# Recognizing a winged helix-turn-helix regulator with a helical minibinder

A surface that mixes hydrocarbon, positive charge and exposed backbone poses an awkward problem: its partner must cover the oily patches without stranding the polar groups between them. Such a site was presented by the winged helix-turn-helix transcriptional regulator from Halovulum dunhuangense, here possibly a single domain of it.

Target sequence: MANSDLPATVSPSPIEGPTLHLENWTIDLNERVVFDTGKNVVHLTPSEFDLLKYFLRNAGRVVSRAEIVAAIRDGRSVADLRIVDGLVVRLRRKLVRPDGTPIPIRSVRGSGYVLTMKGFR

Starting binder, 64 residues: PLSEEEQDRIAAEASRIIPEMSEEDARRALRFLRRLLRRVPPSDEDRRRIIRAIIFQLIIALYN

Here is the predicted structure of the unmutated complex.
Amino acid sequence: MANSDLPATVSPSPIEGPTLHLENWTIDLNERVVFDTGKNVVHLTPSEFDLLKYFLRNAGRVVSRAEIVAAIRDGRSVADLRIVDGLVVRLRRKLVRPDGTPIPIRSVRGSGYVLTMKGFR
Amino acid sequence: PLSEEEQDRIAAEASRIIPEMSEEDARRALRFLRRLLRRVPPSDEDRRRIIRAIIFQLIIALYN
């Protein structure tokens, strides 16, 4: 017997491998799946998942609509940057905190969007 | 206690630095921050929040 682990009462690490635990959500980067508190799948389209990743990667930084399009459209130019606004609306609608408020992605007039640090509990 | 604006600024600066890190340095930083997080008192929510955000950025960079 090379090793035996501690009893099951040891709390698991909150941050491991390709899985992120953000508020009531578990985000699996490999499977590209989000789960809520009850292990229910939060269905995100590929673009919505990529947008979530981009916000997490840039937390605290205001990112422009053009930057978002570049990141989620594989660098392809999009004539109508308003597509980003729709993606943000849908993401906020799908990712609602236990208190009934959406994930704290805020619009910054004239500049873009920011995922504020309030989303990292 | 740090203001929300200061917390956002720290996380944003990390987002600028992490893409320039080698994989080896990113993994080393991740191990360090995980150990640090375990030592931060639960009551220090501001520090824990910032460390978690930086850890998330490192994980995303490494598993991209």

Every structure and every effect on binding described here was a computational prediction, not a measurement.

Binder helix 1 began against the target loops carrying A59 to R61 and T116 to K118. Helix 3 crossed target strand residues L20 to L22, along with F120 and helical residues K53, L56 and R57. Each variant was built on, and compared with, the best design so far, called the template.

## 1. Q7K and R52K

For the Q7K and R52K variant, the interface was predicted to bind better. Position 7 in helix 1 still rested on target M117. In helix 3, R52 had only grazed target H21 and R121, whereas K52 hydrogen-bonded to the backbone of both. Lysine's compact ammonium group may have suited those carbonyls, offsetting binder R49's lost contacts with target M117, although neither replacement was tested alone. Both entered the template.

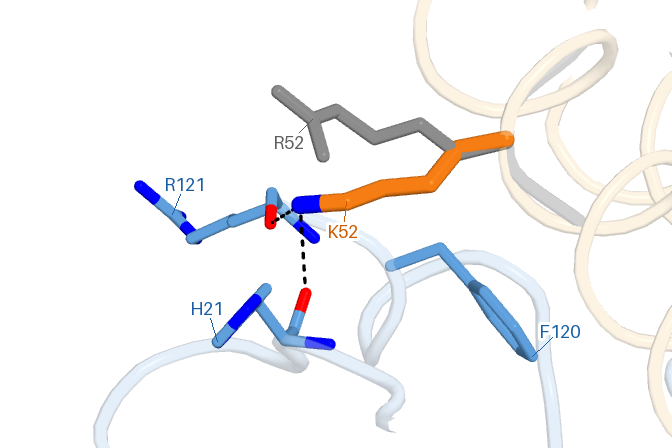
R52K near target H21, F120 and R121, with the old binder laid onto the new pose (old side chain gray, new orange, target residues blue). In every panel, a dashed line is a polar contact in that particular model; the text follows the consensus of the predictions, so the two can differ.

## 2. K7I and R27I

The computed verdict on K7I with R27I was strongly destabilizing, and no reliable binding pose emerged. Branched isoleucine may have fitted target M117 less well than flexible K7. R27, in helix 2, had no persistent target contact, so contacts could not explain any share it had. The template stood.

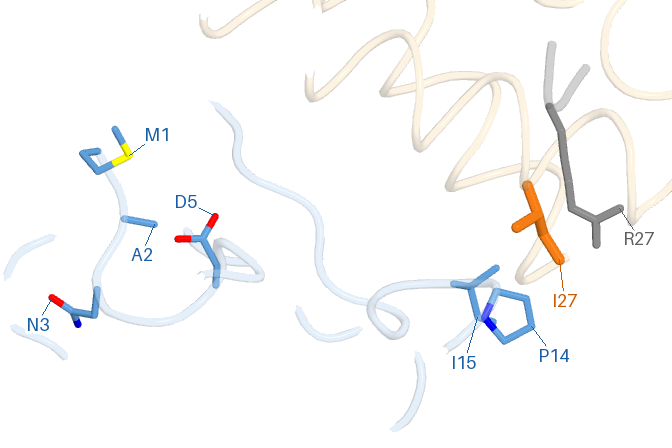
R27I with target residues including P14 and I15.

## 3. A53F and N64F

A53F and N64F left the design a much weaker predicted binder, and were dropped. In helix 3, A53 had nestled against target M117 and F120; F53 met A59 and F120. Terminal N64 had hardly reached target K53, while F64 lay against K53 and L29 and made a backbone hydrogen bond to R57. Despite gains at binder S15 and I50, A12 lost its backbone bond to target A59, suggesting that the added bulk displaced helix 1.

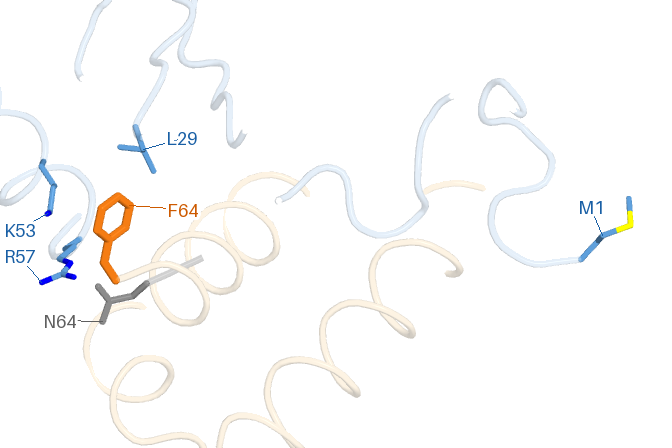
N64F with target L29, K53 and R57.

## 4. D8Y and F56L

For the D8Y and F56L variant, modelled binding was far worse, with no dependable pose. D8 in helix 1 had touched target G60 and T116 and hydrogen-bonded to the M117 backbone, a role ill suited to bulky tyrosine. F56 in helix 3 had spanned target L20, H21, L22 and F120, a broad patch for leucine to cover. Either could have been responsible, and neither was kept.

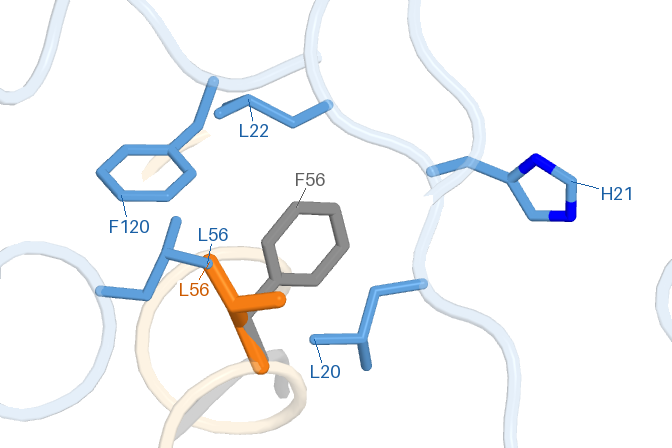
F56L with target L20, H21, L22, L56 and F120.

## 5. S15D and E23L

S15D with E23L was judged severely destabilizing in the prediction, and the complex could not be placed with confidence. S15 in helix 1 had brushed target R57, N58 and R61; E23 in helix 2 had no lasting contact. The nearby arginines might have welcomed aspartate, but a carboxylate is costly to strip of water. The template was unchanged.

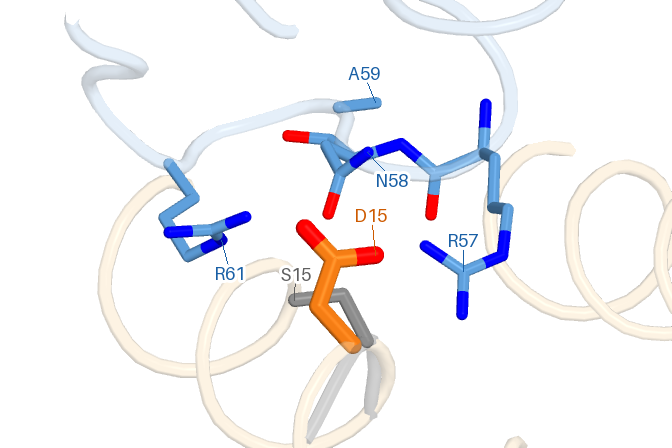
S15D near target R57, N58, A59 and R61, with the variant laid onto the earlier design's pose.

## 6. S15D and R27K

S15D and R27K made the design a far weaker binder in the model, again without a trustworthy pose, and were rejected. Because R27K conserved charge at a position without steady contact, suspicion fell on the recurring aspartate, perhaps too close to the target's loop carbonyls.

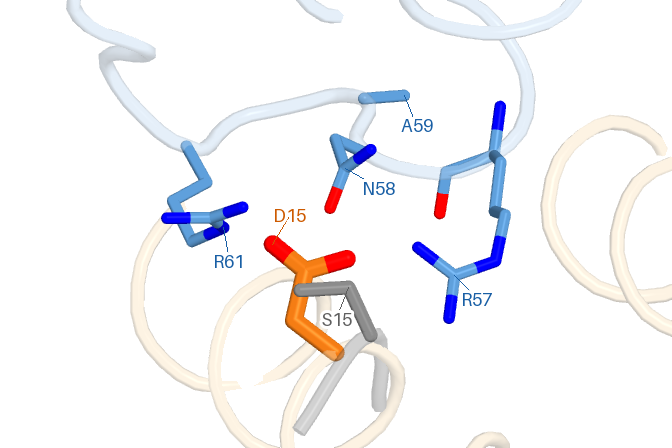
S15D laid onto the earlier design's pose, beside target R57, N58, A59 and R61.

## 7. R49Y and I59F

For the R49Y and I59F variant, predicted binding fell sharply and the pose was unresolved. In helix 3, R49 had lain on target F120, near the like-charged R121, and I59 on target L20. Two rigid rings may have been harder to accommodate than these aliphatic chains. Neither was adopted.

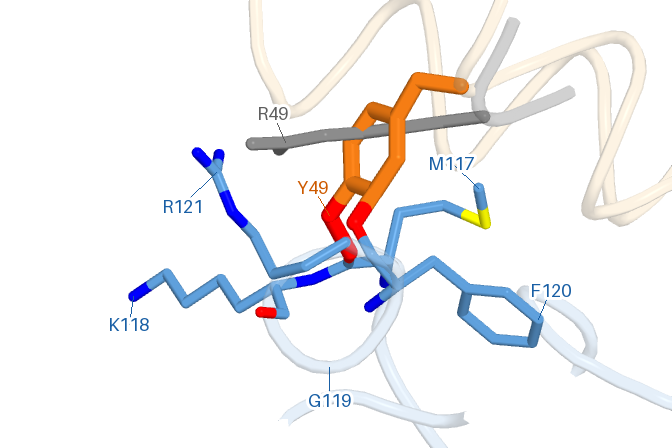
R49Y with target M117 through R121.

## 8. E23A and K52I

The calculation rated E23A with K52I as highly destabilizing. Position 23 remained without steady contact. I52, having no side-chain donor, gave up the backbone bonds to target H21 and R121 and merely skimmed R121. That loss was the likelier cause, and a new bond from binder R49 to the target F120 backbone did not compensate. The template was retained.

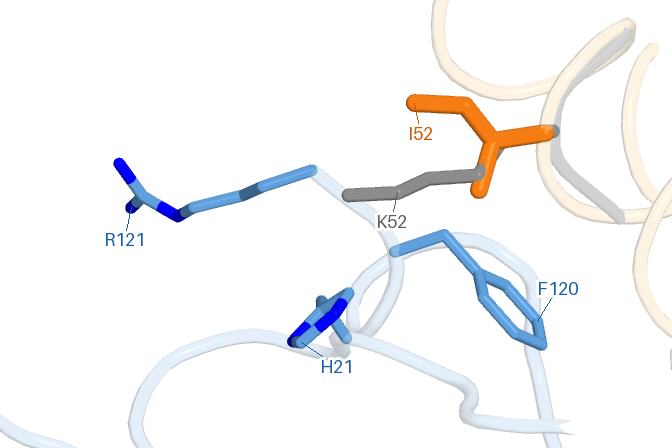
K52I with target H21, F120 and R121.

## 9. E23K and A53Q

E23K and A53Q produced a much poorer predicted binder and were discarded. K23 made no stable contact. Q53 hydrogen-bonded to the target L56 backbone and touched A59 and M117, but lost alanine's contact with F120. Together with A53F, this suggested a space best suited to a small side chain.

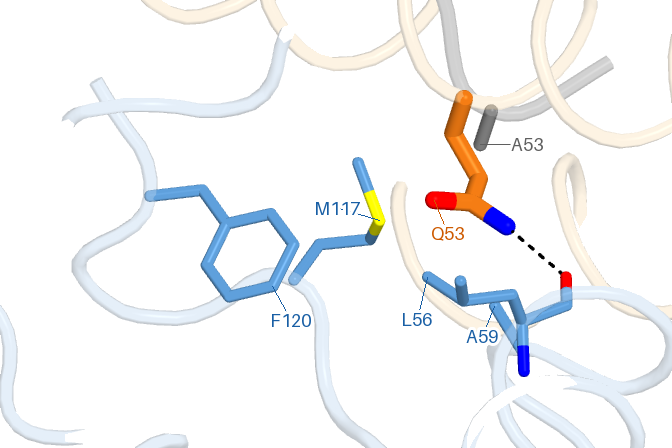
A53Q with target L56, A59, M117 and F120.

## 10. R49E and I50L

For the R49E and I50L variant, the interface was expected to bind worse. E49 stayed on target F120 and turned the repulsion with R121 into a salt bridge, while its neighbor at 50 still only grazed target M117. However, binder D8 left target T116, and A12 lost its backbone bond to A59. The ion pair apparently did not repay the loosening of helix 1, and the template stood.

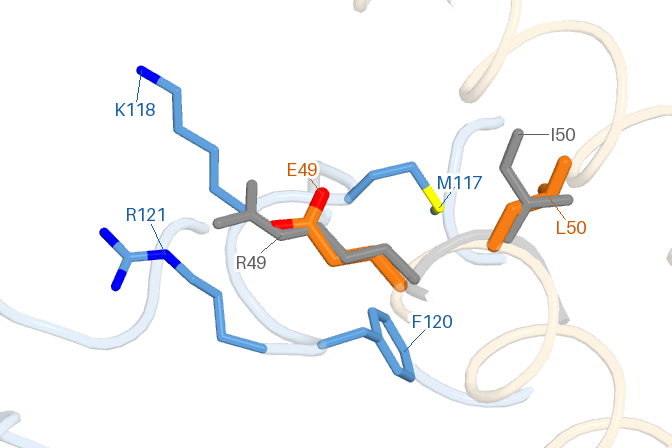
R49E and I50L with target M117, K118, F120 and R121.

## 11. D8T and Q57R

The predicted effect of D8T with Q57R was destabilizing. In helix 3, Q57 had simply leaned on target R57; the new arginine contacted and hydrogen-bonded to the backbone of target R57, N58 and A59. Binder A11 and S15 also gained contacts. Yet T8 lost all of aspartate's, and binder E4, K7 and A11 released target M117 or K118. Helix 1 seemed to have traded away an anchor, and neither replacement was kept.

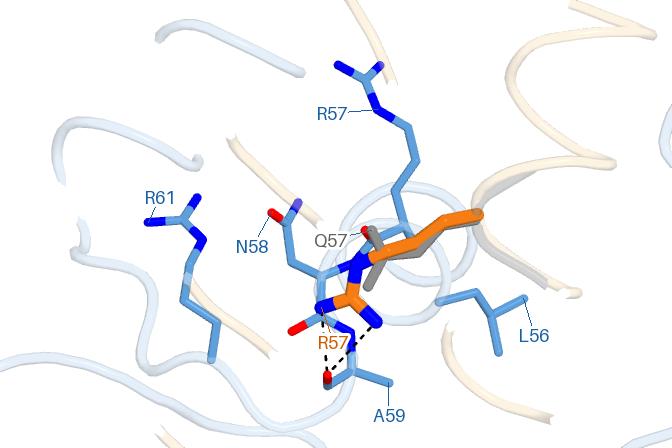
Q57R near target R57, N58, A59 and R61, with the old binder laid onto the new pose.

## 12. E23K and R49E

E23K and R49E left a weaker binder in the calculation, and the template held. Position 23 again had no persistent partner, and E49 again paired with target R121 while touching F120. The contacts did not explain the decline, though an exposed salt bridge often gains little over hydration.

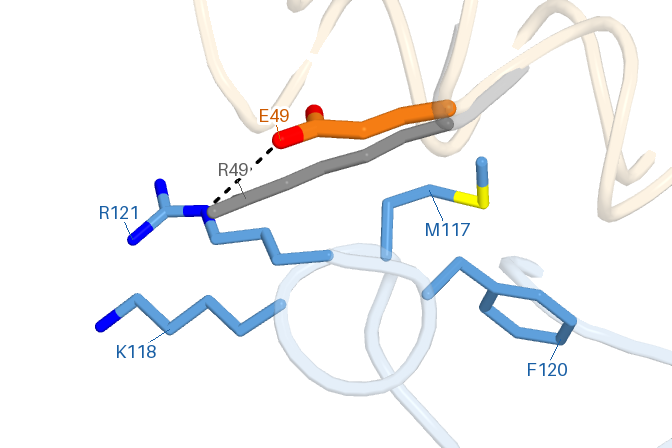
R49E with target M117, K118, F120 and R121.

## 13. R49Y and I60M

For the R49Y and I60M variant, computed binding was far worse and no credible pose was found. I60 in helix 3 had sat among target L20, K53, L56 and R57, where flexible methionine might pack less firmly. Tyrosine at 49 had already accompanied one lost pose, however, so I60M could not be singled out. Both were set aside.

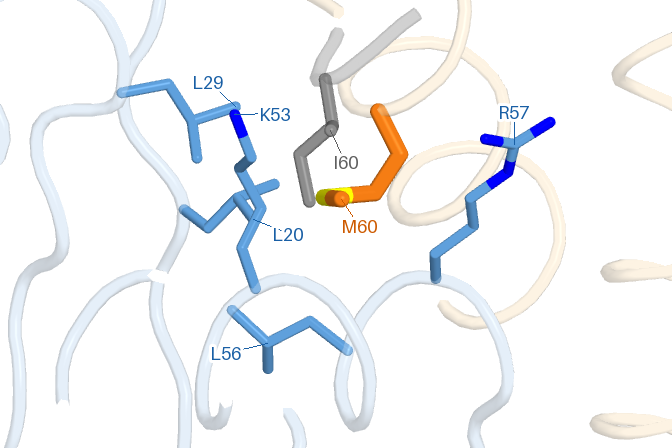
I60M with target L20, L29, K53, L56 and R57.

## 14. A11W and A12Q

A11W with A12Q received a strongly destabilizing prediction, with the pose left uncertain. In helix 1, A11 had touched target M117, and A12 had touched R61 while bonding backbone to backbone with A59. Such a bond needs a close approach, which larger side chains probably obstructed. The alanines stayed.

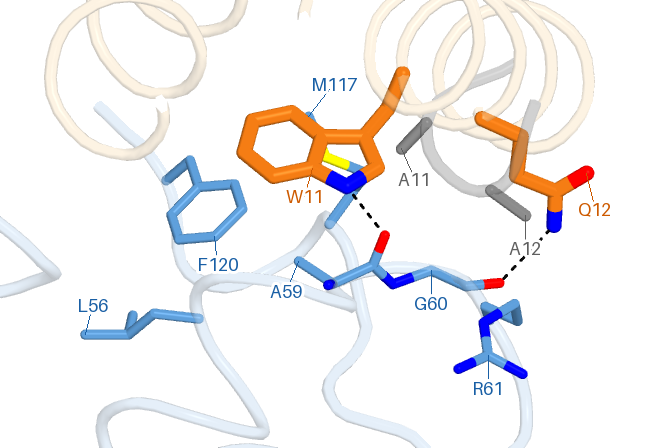
A11W and A12Q with target residues including A59, G60, R61 and M117.

## 15. R27K and K52M

R27K and K52M yielded a much weaker modelled binder and were not retained. K27, like R27, lacked steady contact. M52 turned to target I15 and forfeited both backbone bonds, while binder R49 again bonded to the target F120 backbone. Methionine roughly matches lysine's shape, so the missing ammonium group was the probable difference.

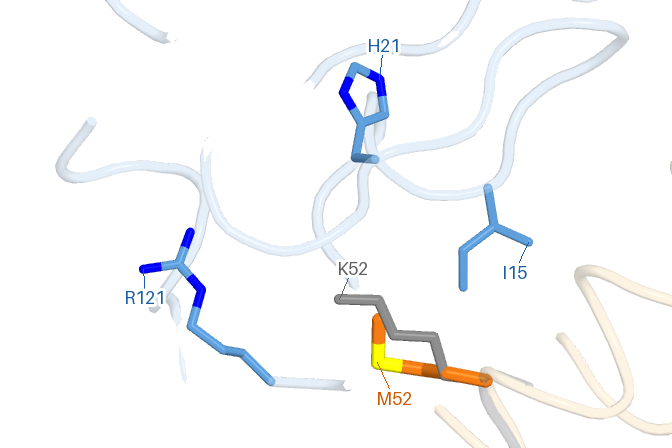
K52M near target I15, H21 and R121, with the old binder laid onto the new pose.

## 16. F56L and L62F

For the F56L and L62F variant, the interface was predicted to bind much worse. The binder's new leucine touched target L20 and L56 but no longer H21, L22 or F120. Farther along helix 3, F62 reached target I15, where L62 had made no regular contact. That peripheral gain apparently could not replace the central ring, and the template remained.

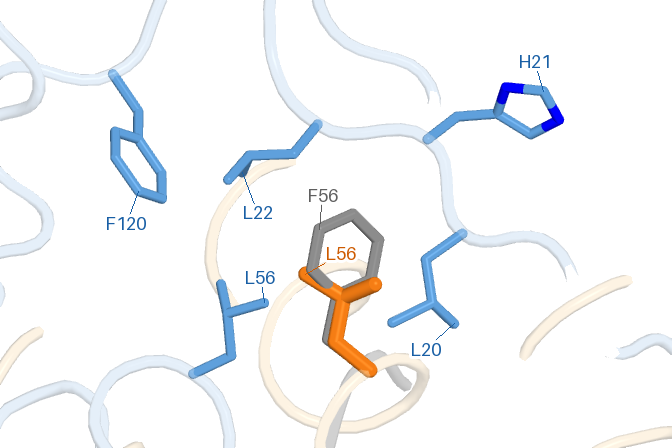
F56L with target L20, H21, L22, L56 and F120.

## 17. F56Y and Q57Y

F56Y with Q57Y was computed to be severely destabilizing, and gave no convincing pose. The hydroxyl at 56 may have lacked room or a partner in the largely nonpolar patch around target L20, L22 and F120. Alternatively, a ring replacing Q57 may have crowded target R57. Neither was carried forward.

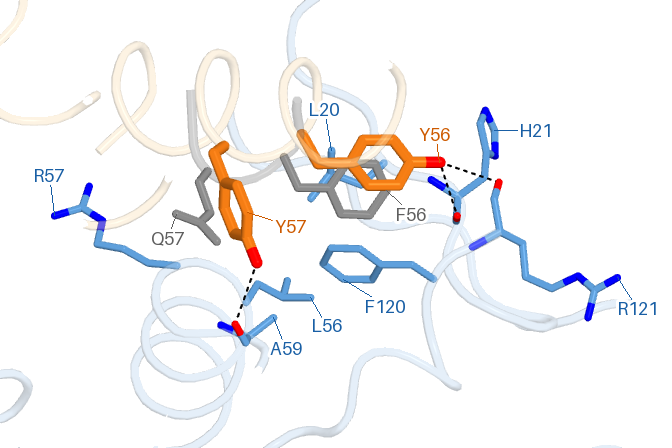
F56Y and Q57Y with target residues including L20, H21, R57 and F120.

## 18. K7M and Y63H

K7M and Y63H left the design a stronger predicted binder. M7 kept the contact with target M117, now with a nonpolar side chain. Near the end of helix 3, Y63 had rested on target G17 and P18; the smaller H63 instead met L29 and hydrogen-bonded to N30. Binder A11 gained target A59, and S15 and R49 bonded to target R57 and the M117 backbone, respectively. Credit could not be divided, and both replacements entered the template.

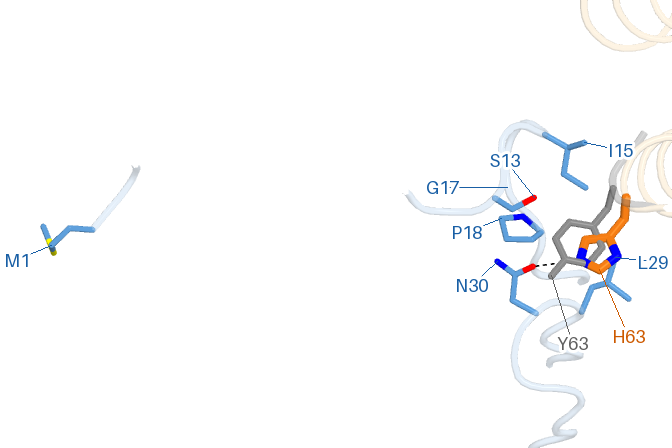
Y63H with target residues including G17, P18, L29 and N30.

## What the target wanted from a binder

The best design carried Q7M, R52K and Y63H. It was predicted to bind far better than the start, with a confidently modelled interface.

Final sequence: PLSEEEMDRIAAEASRIIPEMSEEDARRALRFLRRLLRRVPPSDEDRRRIIKAIIFQLIIALHN

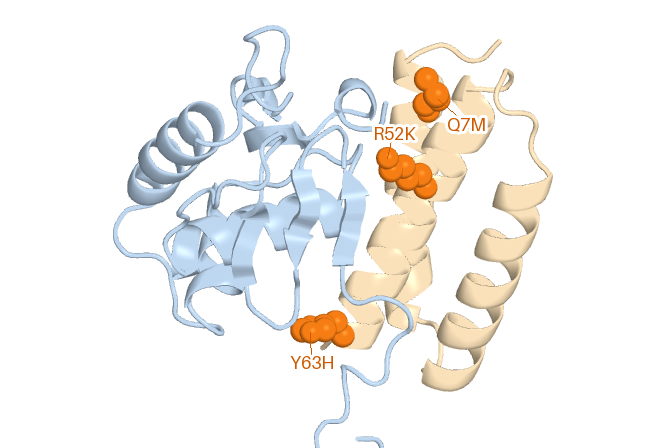
The final complex, with the target pale blue, the binder pale orange and side chains that differ from the start as orange spheres.

Since replacements came in pairs, each positional preference was an inference. In binder helix 3, the predictions favored a nonpolar core: phenylalanine at 56 across target L20 to L22 and F120, isoleucines at 59 and 60, and a small alanine at 53. Around it they favored arginine at 49 and lysine at 52 as donors to the target backbone, glutamine at 57, and histidine at 63 facing target N30.

In helix 1, they favored an unbranched chain at 7, best of all methionine, against target M117, aspartate at 8 bonding to that residue's backbone, and small residues at 11, 12 and 15.

They disfavored bulk at the close approaches, aspartate at 15, tyrosine or glutamate at 49, nonpolar residues at 52, and leucine or tyrosine at 56. New contacts, even a salt bridge, brought no predicted benefit when the anchors of helix 1 were lost.